Side-chain changes in a minibinder against an AlpA family phage regulatory protein

The starting design was a 94-residue helical minibinder that lay with its second and third helices against the target, a bacterial AlpA family phage regulatory protein. All structures and binding effects described here were computed, not measured.

Target sequence: MSKANCIPETGLVRLDRIVGPNGLVPVSKSSWWAGIKTGRFPKPVKLGPRTTAWRIEDIRVLIERGAP

Starting binder: PSIPELIKELKRIIKENAESDEGALVEVAEDLVEDAEARPEAEMLMNYFIFMKASEKDSPQAREIARAIIKVIIKIFNLVTGKDYTDAEMAALQ

Modelled complex:
């Protein structure tokens, strides 16, 4: 099962790893995009004109702040 | 127009702007199309409306693209809800 190394401890993650039923953050895709514009969620890094990702550290900070 | 025809209009806007410097905005518009094809819902459409309204301030090109998409979002929202909201009325729902 060598094809199963999907989640690095550092680096960049794409939207499908952040949201959805198995994602790190339990919100819908549309809520995620709206929250970026309202400042609730971290801004993405552009990897190219049509390639958007997030720093895993920014996602970790978000999760740590939401934990009681 | 029907929801499938409105989705086709969104796809046309995306295609017209495929080479735009506003690639992140176009990427979000593609996500809107996927979500609308799967299940057009009022809350989802409102969330994309919020995103597109905020995006109008990013640049003149973003304003042009976002405004075109907003017109279609409002039409789909009105079909789903049975209402007749304008841009300003929909913005006030927040």
């Amino acid at each position: 099962m060598s094809k199963a190394n999907c989640i690095p401890e550092t680096g960049l993650v794409r939207l499908d790893r952040i949201v959805g039923p198995n994602g790190l953050v339990p919100v819908s895709k549309s809520s995620w995009w709206a929250g970026i514009k309202t400042g609730r969620f971290p801004k993405p890094v552009k990897l190219g004109p049509r390639t958007t990702a997030w720093r895993i550290e920014d996602i970790r900070v978000l999760i740590e702040r939401g934990a009681p | 127009p029907s929801i499938p025809e409105l989705i086709k209009e969104l796809k046309r806007i995306i295609k017209e702007n495929a080479e735009s410097d506003e690639g992140a905005l176009v990427e979000v518009a593609e996500d809107l199309v996927e979500d609308a094809e799967a299940r057009p819902e009022a809350e989802m459409l409102m969330n994309y409306f919020i995103f597109m309204k905020a995006s109008e301030k990013d640049s003149p090109q973003a304003r042009e693209i976002a405004r075109a998409i907003i017109k279609v979002i409002i039409k789909i929202f009105n079909l789903v809800t049975g209402k007749d909201y304008t841009d300003a009325e929909m913005a006030a729902l927040q």

Binder helix 2 presented a largely acidic face. Its D31, E34 and D35 formed salt bridges with target K29, its E30 paired with target R50, and its E27 hydrogen-bonded to target T51 and T52. On binder helix 3, N47 hydrogen-bonded to target S30 and S31, and D58 paired with target K37. The two helices met at target W33, against which binder V28, Y48 and F51 packed.

Every change below was made in the binder. Each variant was built on and compared with the current lead, initially the starting design.

1. Where A18Y and D31W were made, predicted affinity fell sharply. Binder A18, in a loop, had only grazed target R50, whereas binder D31 had both paired with target K29 and hydrogen-bonded to target W33. The variant could not be placed reliably on the target. Trading a doubly engaged carboxylate for a bulky ring was a plausible cause, but the two changes were not separated.

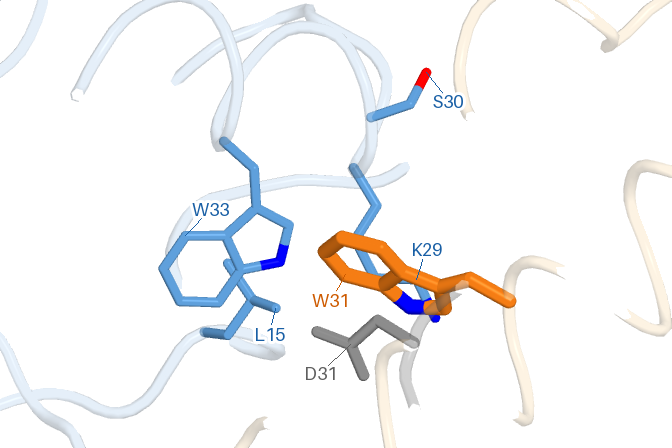
Binder change D31W (old side chain gray, new orange) near target L15, K29, S30 and W33 (blue), with the variant laid onto the earlier pose. Here and below, any dashes link polar atoms that lie close in one sampled model; a bond that most other predictions lack is treated as absent in the text.

2. A68Q was classified as strongly affinity-reducing in the prediction. Binder A68 sat on helix 4 with no steady hold on the target, yet the glutamine variant had no dependable binding position. The contacts did not explain this result.

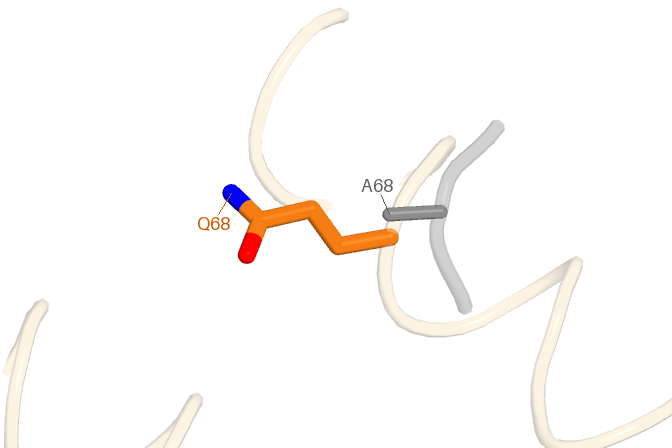
Binder change A68Q, with no target residue near enough to draw.

3. Introduced into this binder, E27D was a predicted improvement for binding. On helix 2, the glutamate had hydrogen-bonded to target T52 and to the backbone of target T51 and T52. Aspartate, one methylene shorter, gave up those bonds but stayed against target R50 and gained a salt bridge to it. In this setting, the new charge pair seemed to repay the loss. The variant became the current lead.

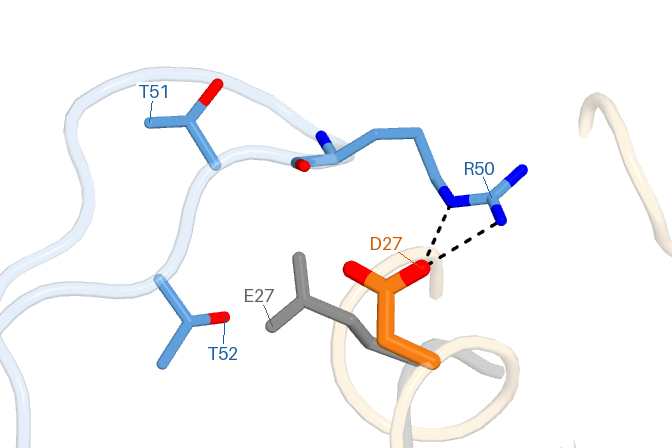
Binder change E27D beside target R50, T51 and T52.

4. Following E41G and F51Y, the binder was predicted to bind about as strongly as before. Binder position 41, in a loop, made no lasting target contact with either residue. On helix 3, tyrosine lay against target W33 and K37 just as phenylalanine had, suggesting that the site had room for the added hydroxyl. Neither change was kept.

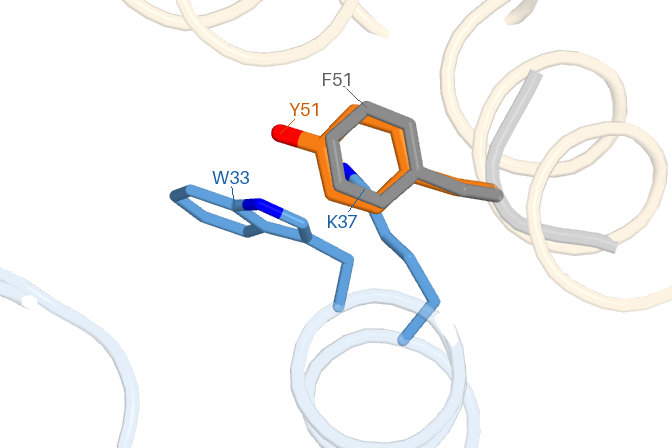
Binder change F51Y beside target W33 and K37.

5. The variant with V28Y, E34W and M44L was expected to bind far worse. In the current lead, binder V28 rested on target W33, binder E34 paired with target K29, and binder M44 lay against target S30. No trustworthy arrangement emerged for the variant. Crowding by two large rings or the loss of a salt bridge could have been responsible, but no single change could be blamed.

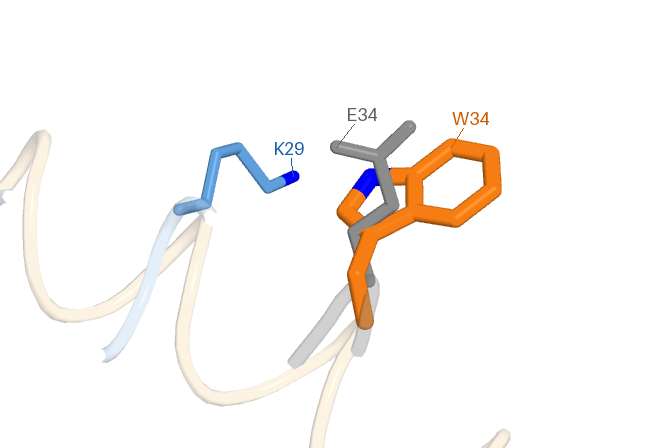
Binder change E34W near target K29, with the variant laid onto the earlier pose.

6. Where F51Y and A68Q were made together, computed affinity dropped steeply. Binder F51 had packed against target W33 and K37, and binder A68 had no steady partner on the target. The variant lacked a reliable placement. Since A68Q alone had done similar damage to the same lead, it was the likelier cause.

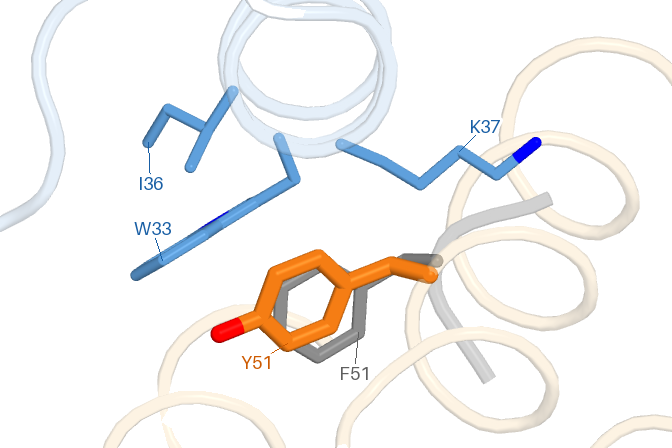
Binder change F51Y with target W33, I36 and K37.

7. The pair A24E and F51Y was classified as affinity-enhancing in the prediction. Binder A24, on helix 2, had made a backbone-to-backbone hydrogen bond with target P49. The longer glutamate packed against target W33 and K46 and formed a salt bridge with that lysine, while binder Y51 kept the contacts of the phenylalanine. The new contacts pointed to E24 as the source of the gain, although this variant did not isolate it. The current lead now carried A24E, E27D and F51Y.

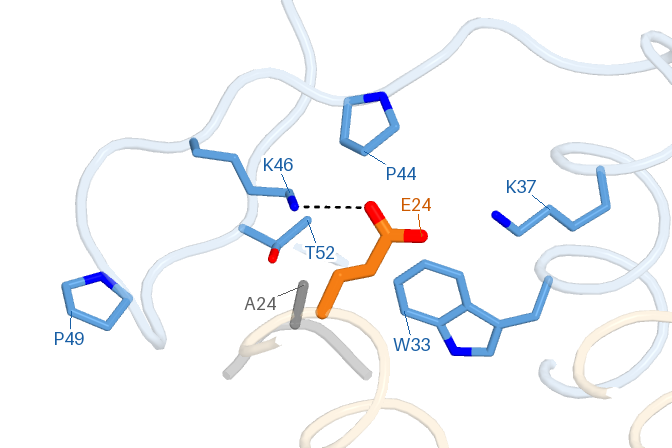
Binder change A24E among target W33, K37, P44, K46, P49 and T52.

8. Introduced into the new lead, E24G was a large setback for predicted binding. Glycine kept neither the packing against target W33 and K46 nor the salt bridge, and the binder shifted on the target. This single change supported the idea that the glutamate helped to anchor helix 2. Glycine's flexibility may also have loosened the helix.

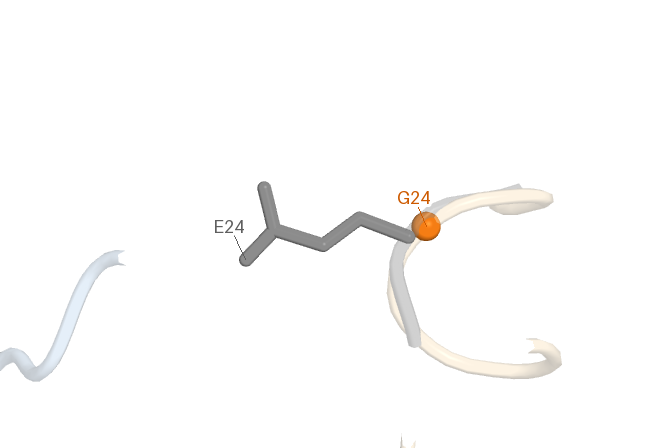
Binder change E24G, with the old binder laid onto the new pose and no target residue near enough to draw.

9. Following V26L and D35I, the binder was predicted to bind much more weakly. Both sites lay on helix 2, where V26 had leaned on target R50 and D35 had paired with target K29. The variant found no convincing position. Isoleucine could not replace the lost charge, and leucine may have fitted less well than valine, but their effects could not be told apart.

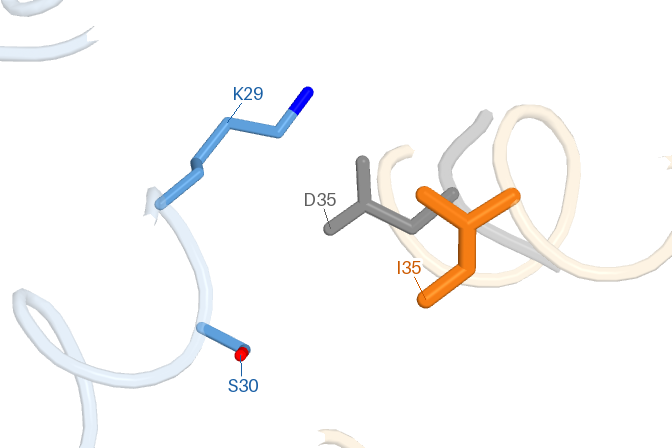
Binder change D35I near target K29 and S30, with the variant laid onto the earlier pose.

10. The V28Y variant was expected to bind far worse. The compact valine had sat directly against target W33, and with tyrosine there the complex could not be modelled with confidence. The space beside the tryptophan was probably too tight for a large ring, which would also fit variant 5.

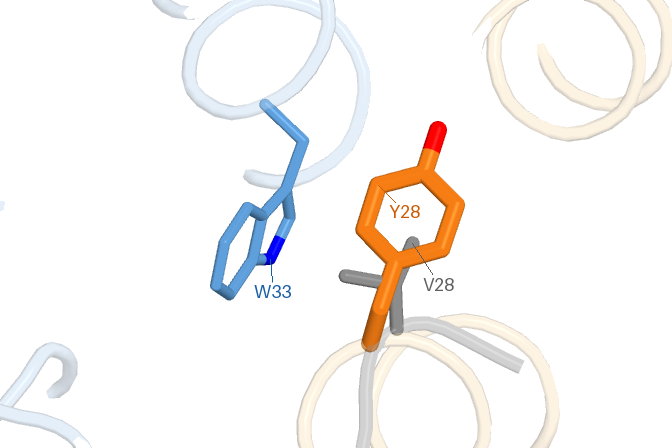
Binder change V28Y beside target W33.

11. Where M44Y, I50Y and D58L were made on helix 3, predicted affinity declined. Binder Y50 kept the isoleucine's contact with target A34 and also reached target T38. However, binder Y44 only brushed target S30, and binder L58 scarcely met target K37, with which the aspartate had formed a salt bridge. On helix 2, binder E24 lost its hold on target K46 and binder D31 its salt bridge to target K29. The added packing apparently did not make up for the lost charge pairs.

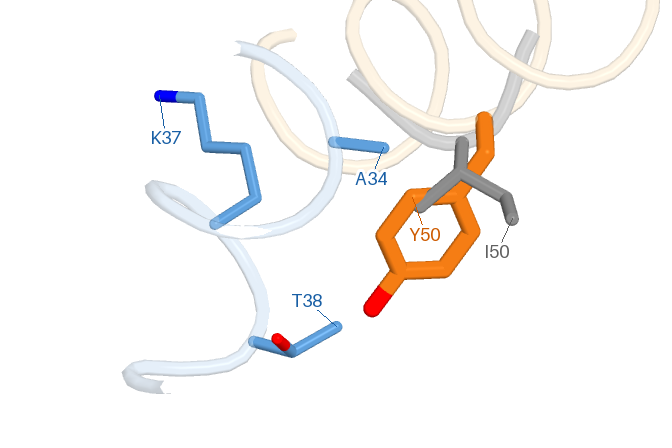
Binder change I50Y beside target A34, K37 and T38.

12. E30Q was classified as roughly affinity-neutral in the prediction. Replacing this helix 2 acid with an amide reduced its salt bridge with target R50 to a glancing contact, and binder E24 also came away from target K46. Binder D27 may have been partner enough for the arginine. Why the loss at target K46 cost so little was unclear. The current lead stayed as it was.

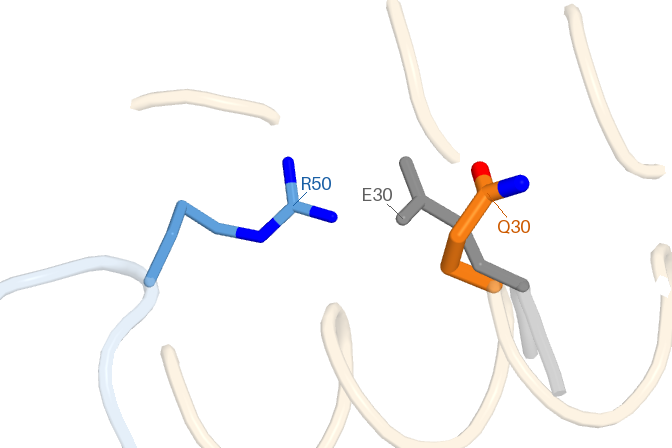
Binder change E30Q beside target R50.

13. Introduced into the current lead, G23Q was a neutral change for predicted binding. The glycine, on helix 2, had hardly reached target P49 and R50, whereas glutamine packed against the proline. Meanwhile, binder E24 lost its salt bridge to target K46, and binder V26 its packing against target R50. Gain and losses may have cancelled, and the change was not carried forward.

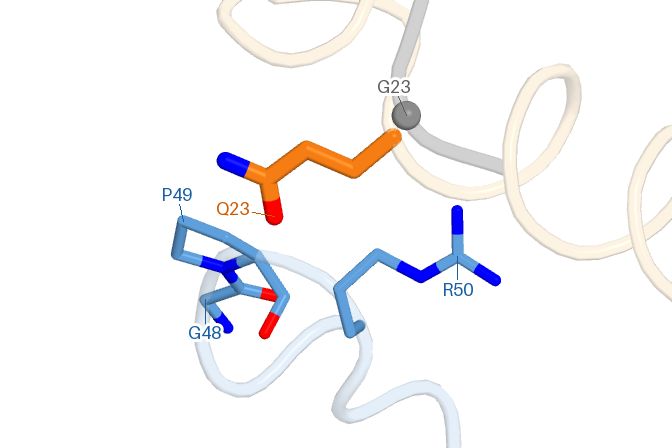
Binder change G23Q beside target G48, P49 and R50.

14. Following E24S, D35N and Y48M, modelled binding was much weaker. Binder S24 hydrogen-bonded to target T52 in place of the glutamate's contacts with target W33 and K46. Binder N35 no longer held target K29, and binder D31 let go of that lysine too. Binder M48 lay against target S30 as the tyrosine had. Weakening the grip on two lysines at once was the likeliest explanation, though the changes were not tested separately.

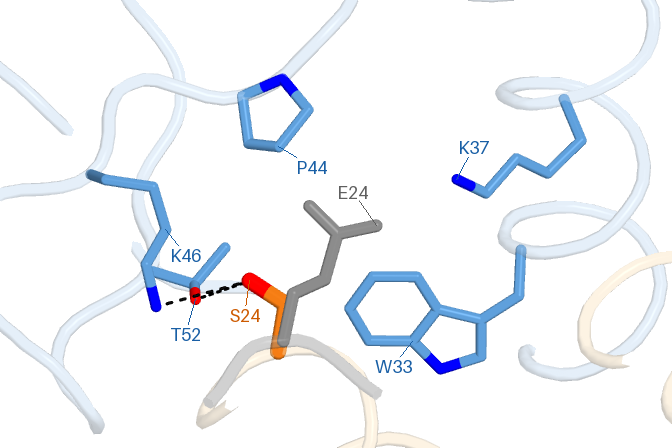
Binder change E24S among target W33, K37, P44, K46 and T52.

15. The variant with M44F and Y51F was expected to bind far worse. Binder M44 had rested on target S30, and binder Y51 on target W33 and K37, but the variant had no well-defined placement. Phenylalanine had made the same contacts at position 51 in earlier leads, so suspicion fell, without proof, on the rigid ring at position 44.

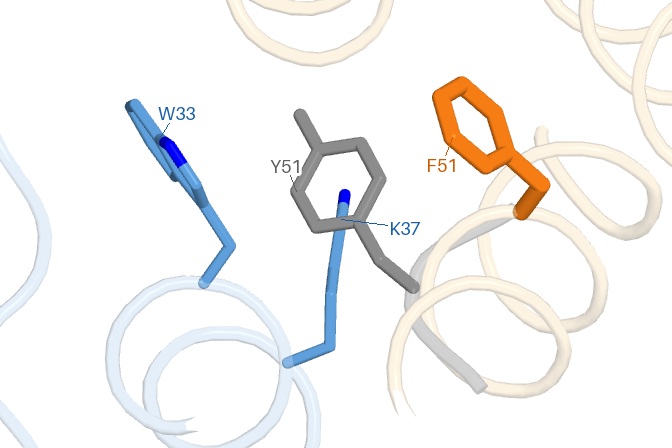
Binder change Y51F near target W33 and K37, with the variant laid onto the earlier pose.

16. Where N47L was made, computed affinity fell a long way. The asparagine, on helix 3, had hydrogen-bonded to target S30 and S31 while packing against both and against target A34. With leucine, no reliable complex emerged. Leucine is similar in size but its side chain cannot form hydrogen bonds, so this polar patch appeared to need more than a matching shape.

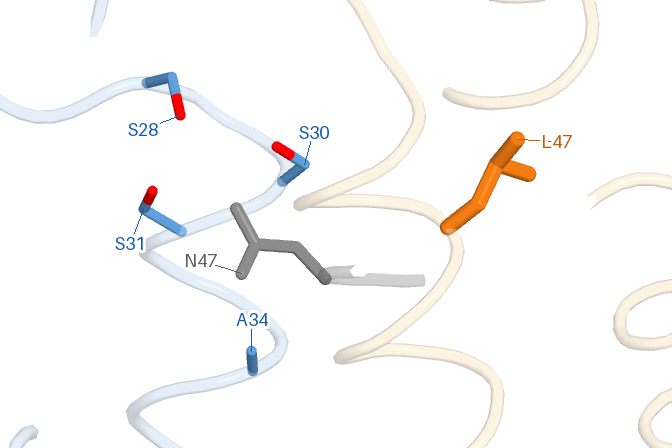
Binder change N47L near target S28, S30, S31 and A34, with the variant laid onto the earlier pose.

17. M44T was classified as affinity-neutral in the prediction. Methionine had packed against target S30, which the shorter threonine only skimmed, so that contact seemed to contribute little. The current lead kept its methionine.

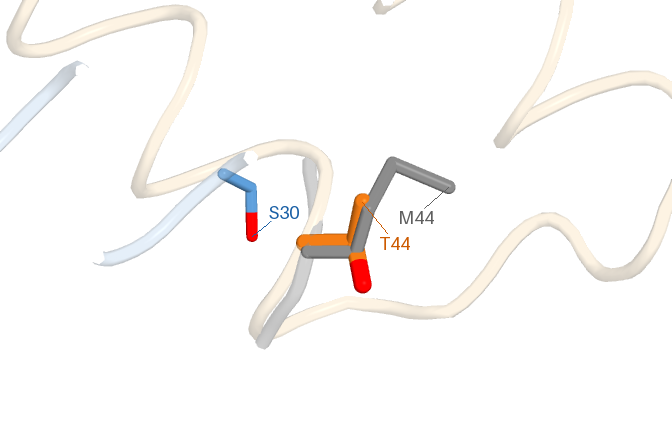
Binder change M44T beside target S30.

18. Introduced together, E24G and D27E were a major setback for predicted binding. They replaced the binder residues that had formed salt bridges with target K46 and R50, respectively, and the variant could not be positioned with any certainty. E24G alone had already been very damaging, so the result said little about D27E.

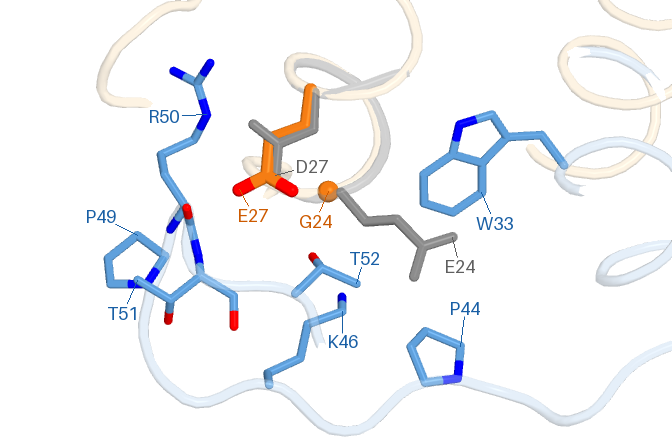
Binder changes E24G and D27E near target W33, K46, R50, T51 and T52, with the variant laid onto the earlier pose.

19. Following D27E, A68Q and D87E, the binder was predicted to bind more strongly, and the variant became the current lead. Binder E27 gave up the salt bridge to target R50 but still packed against it, and recovered the hydrogen bonds to target T51 and T52. Binder positions 68 and 87, on helices 4 and 5, had no steady target contact before or after. No one change could take the credit. Nor did the contacts explain why the combination helped, when aspartate had earlier been preferred at position 27 and variants with A68Q had twice fared badly.

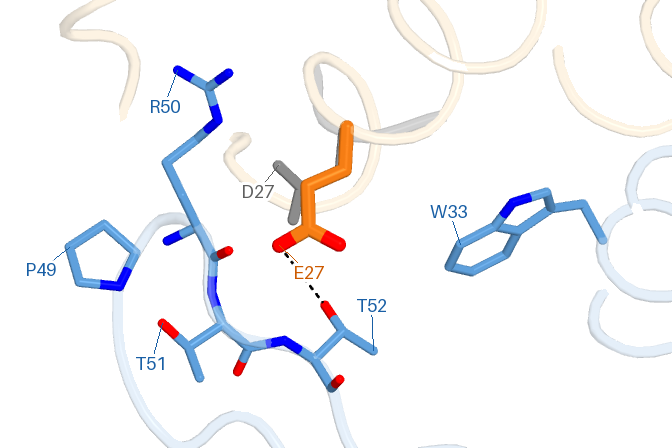
Binder change D27E among target W33, P49, R50, T51 and T52.

Variant 19 was the best design overall. It differed from the start by A24E, F51Y, A68Q and D87E, with position 27 back at glutamate. Its interface was modelled with confidence, and its predicted binding was far better than that of the starting design.

Final binder: PSIPELIKELKRIIKENAESDEGELVEVAEDLVEDAEARPEAEMLMNYFIYMKASEKDSPQAREIARQIIKVIIKIFNLVTGKDYTEAEMAALQ

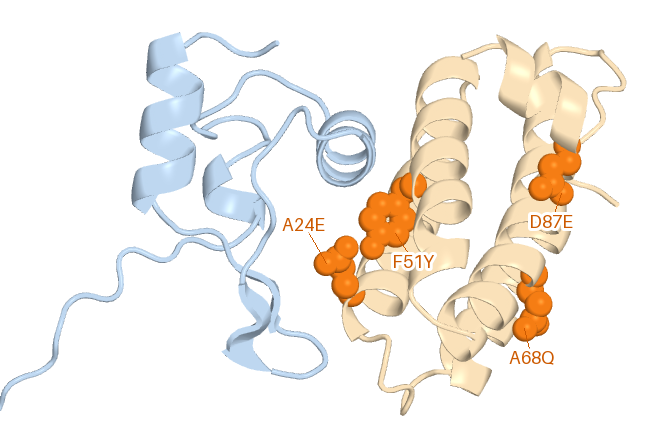
The final complex, with the target pale blue, the binder pale orange, and side chains that differ from the start as orange spheres.

Against this target, the predictions favored acidic side chains facing the basic ones: binder E24 at target K46, binder D31, E34 and D35 around target K29, and binder D58 at target K37. The evidence was most direct for E24, since the others were changed only in combinations. Near target R50 there was more freedom, as either acid could serve at binder position 27, and binder E30 could lose its charge while D27 was present.

Around target W33, the predictions favored a compact hydrophobic residue at binder position 28, with phenylalanine or tyrosine at position 51. Opposite target S30 and S31, they favored the hydrogen-bonding amide of binder N47. They argued against glycine at binder position 24, a large ring at 28, leucine at 47 and, less certainly, an aromatic residue at 44 or the removal of acids around target K29. Even binder position 68, which had no steady target contact, could sway predicted binding, so a change was best judged in the sequence that would carry it.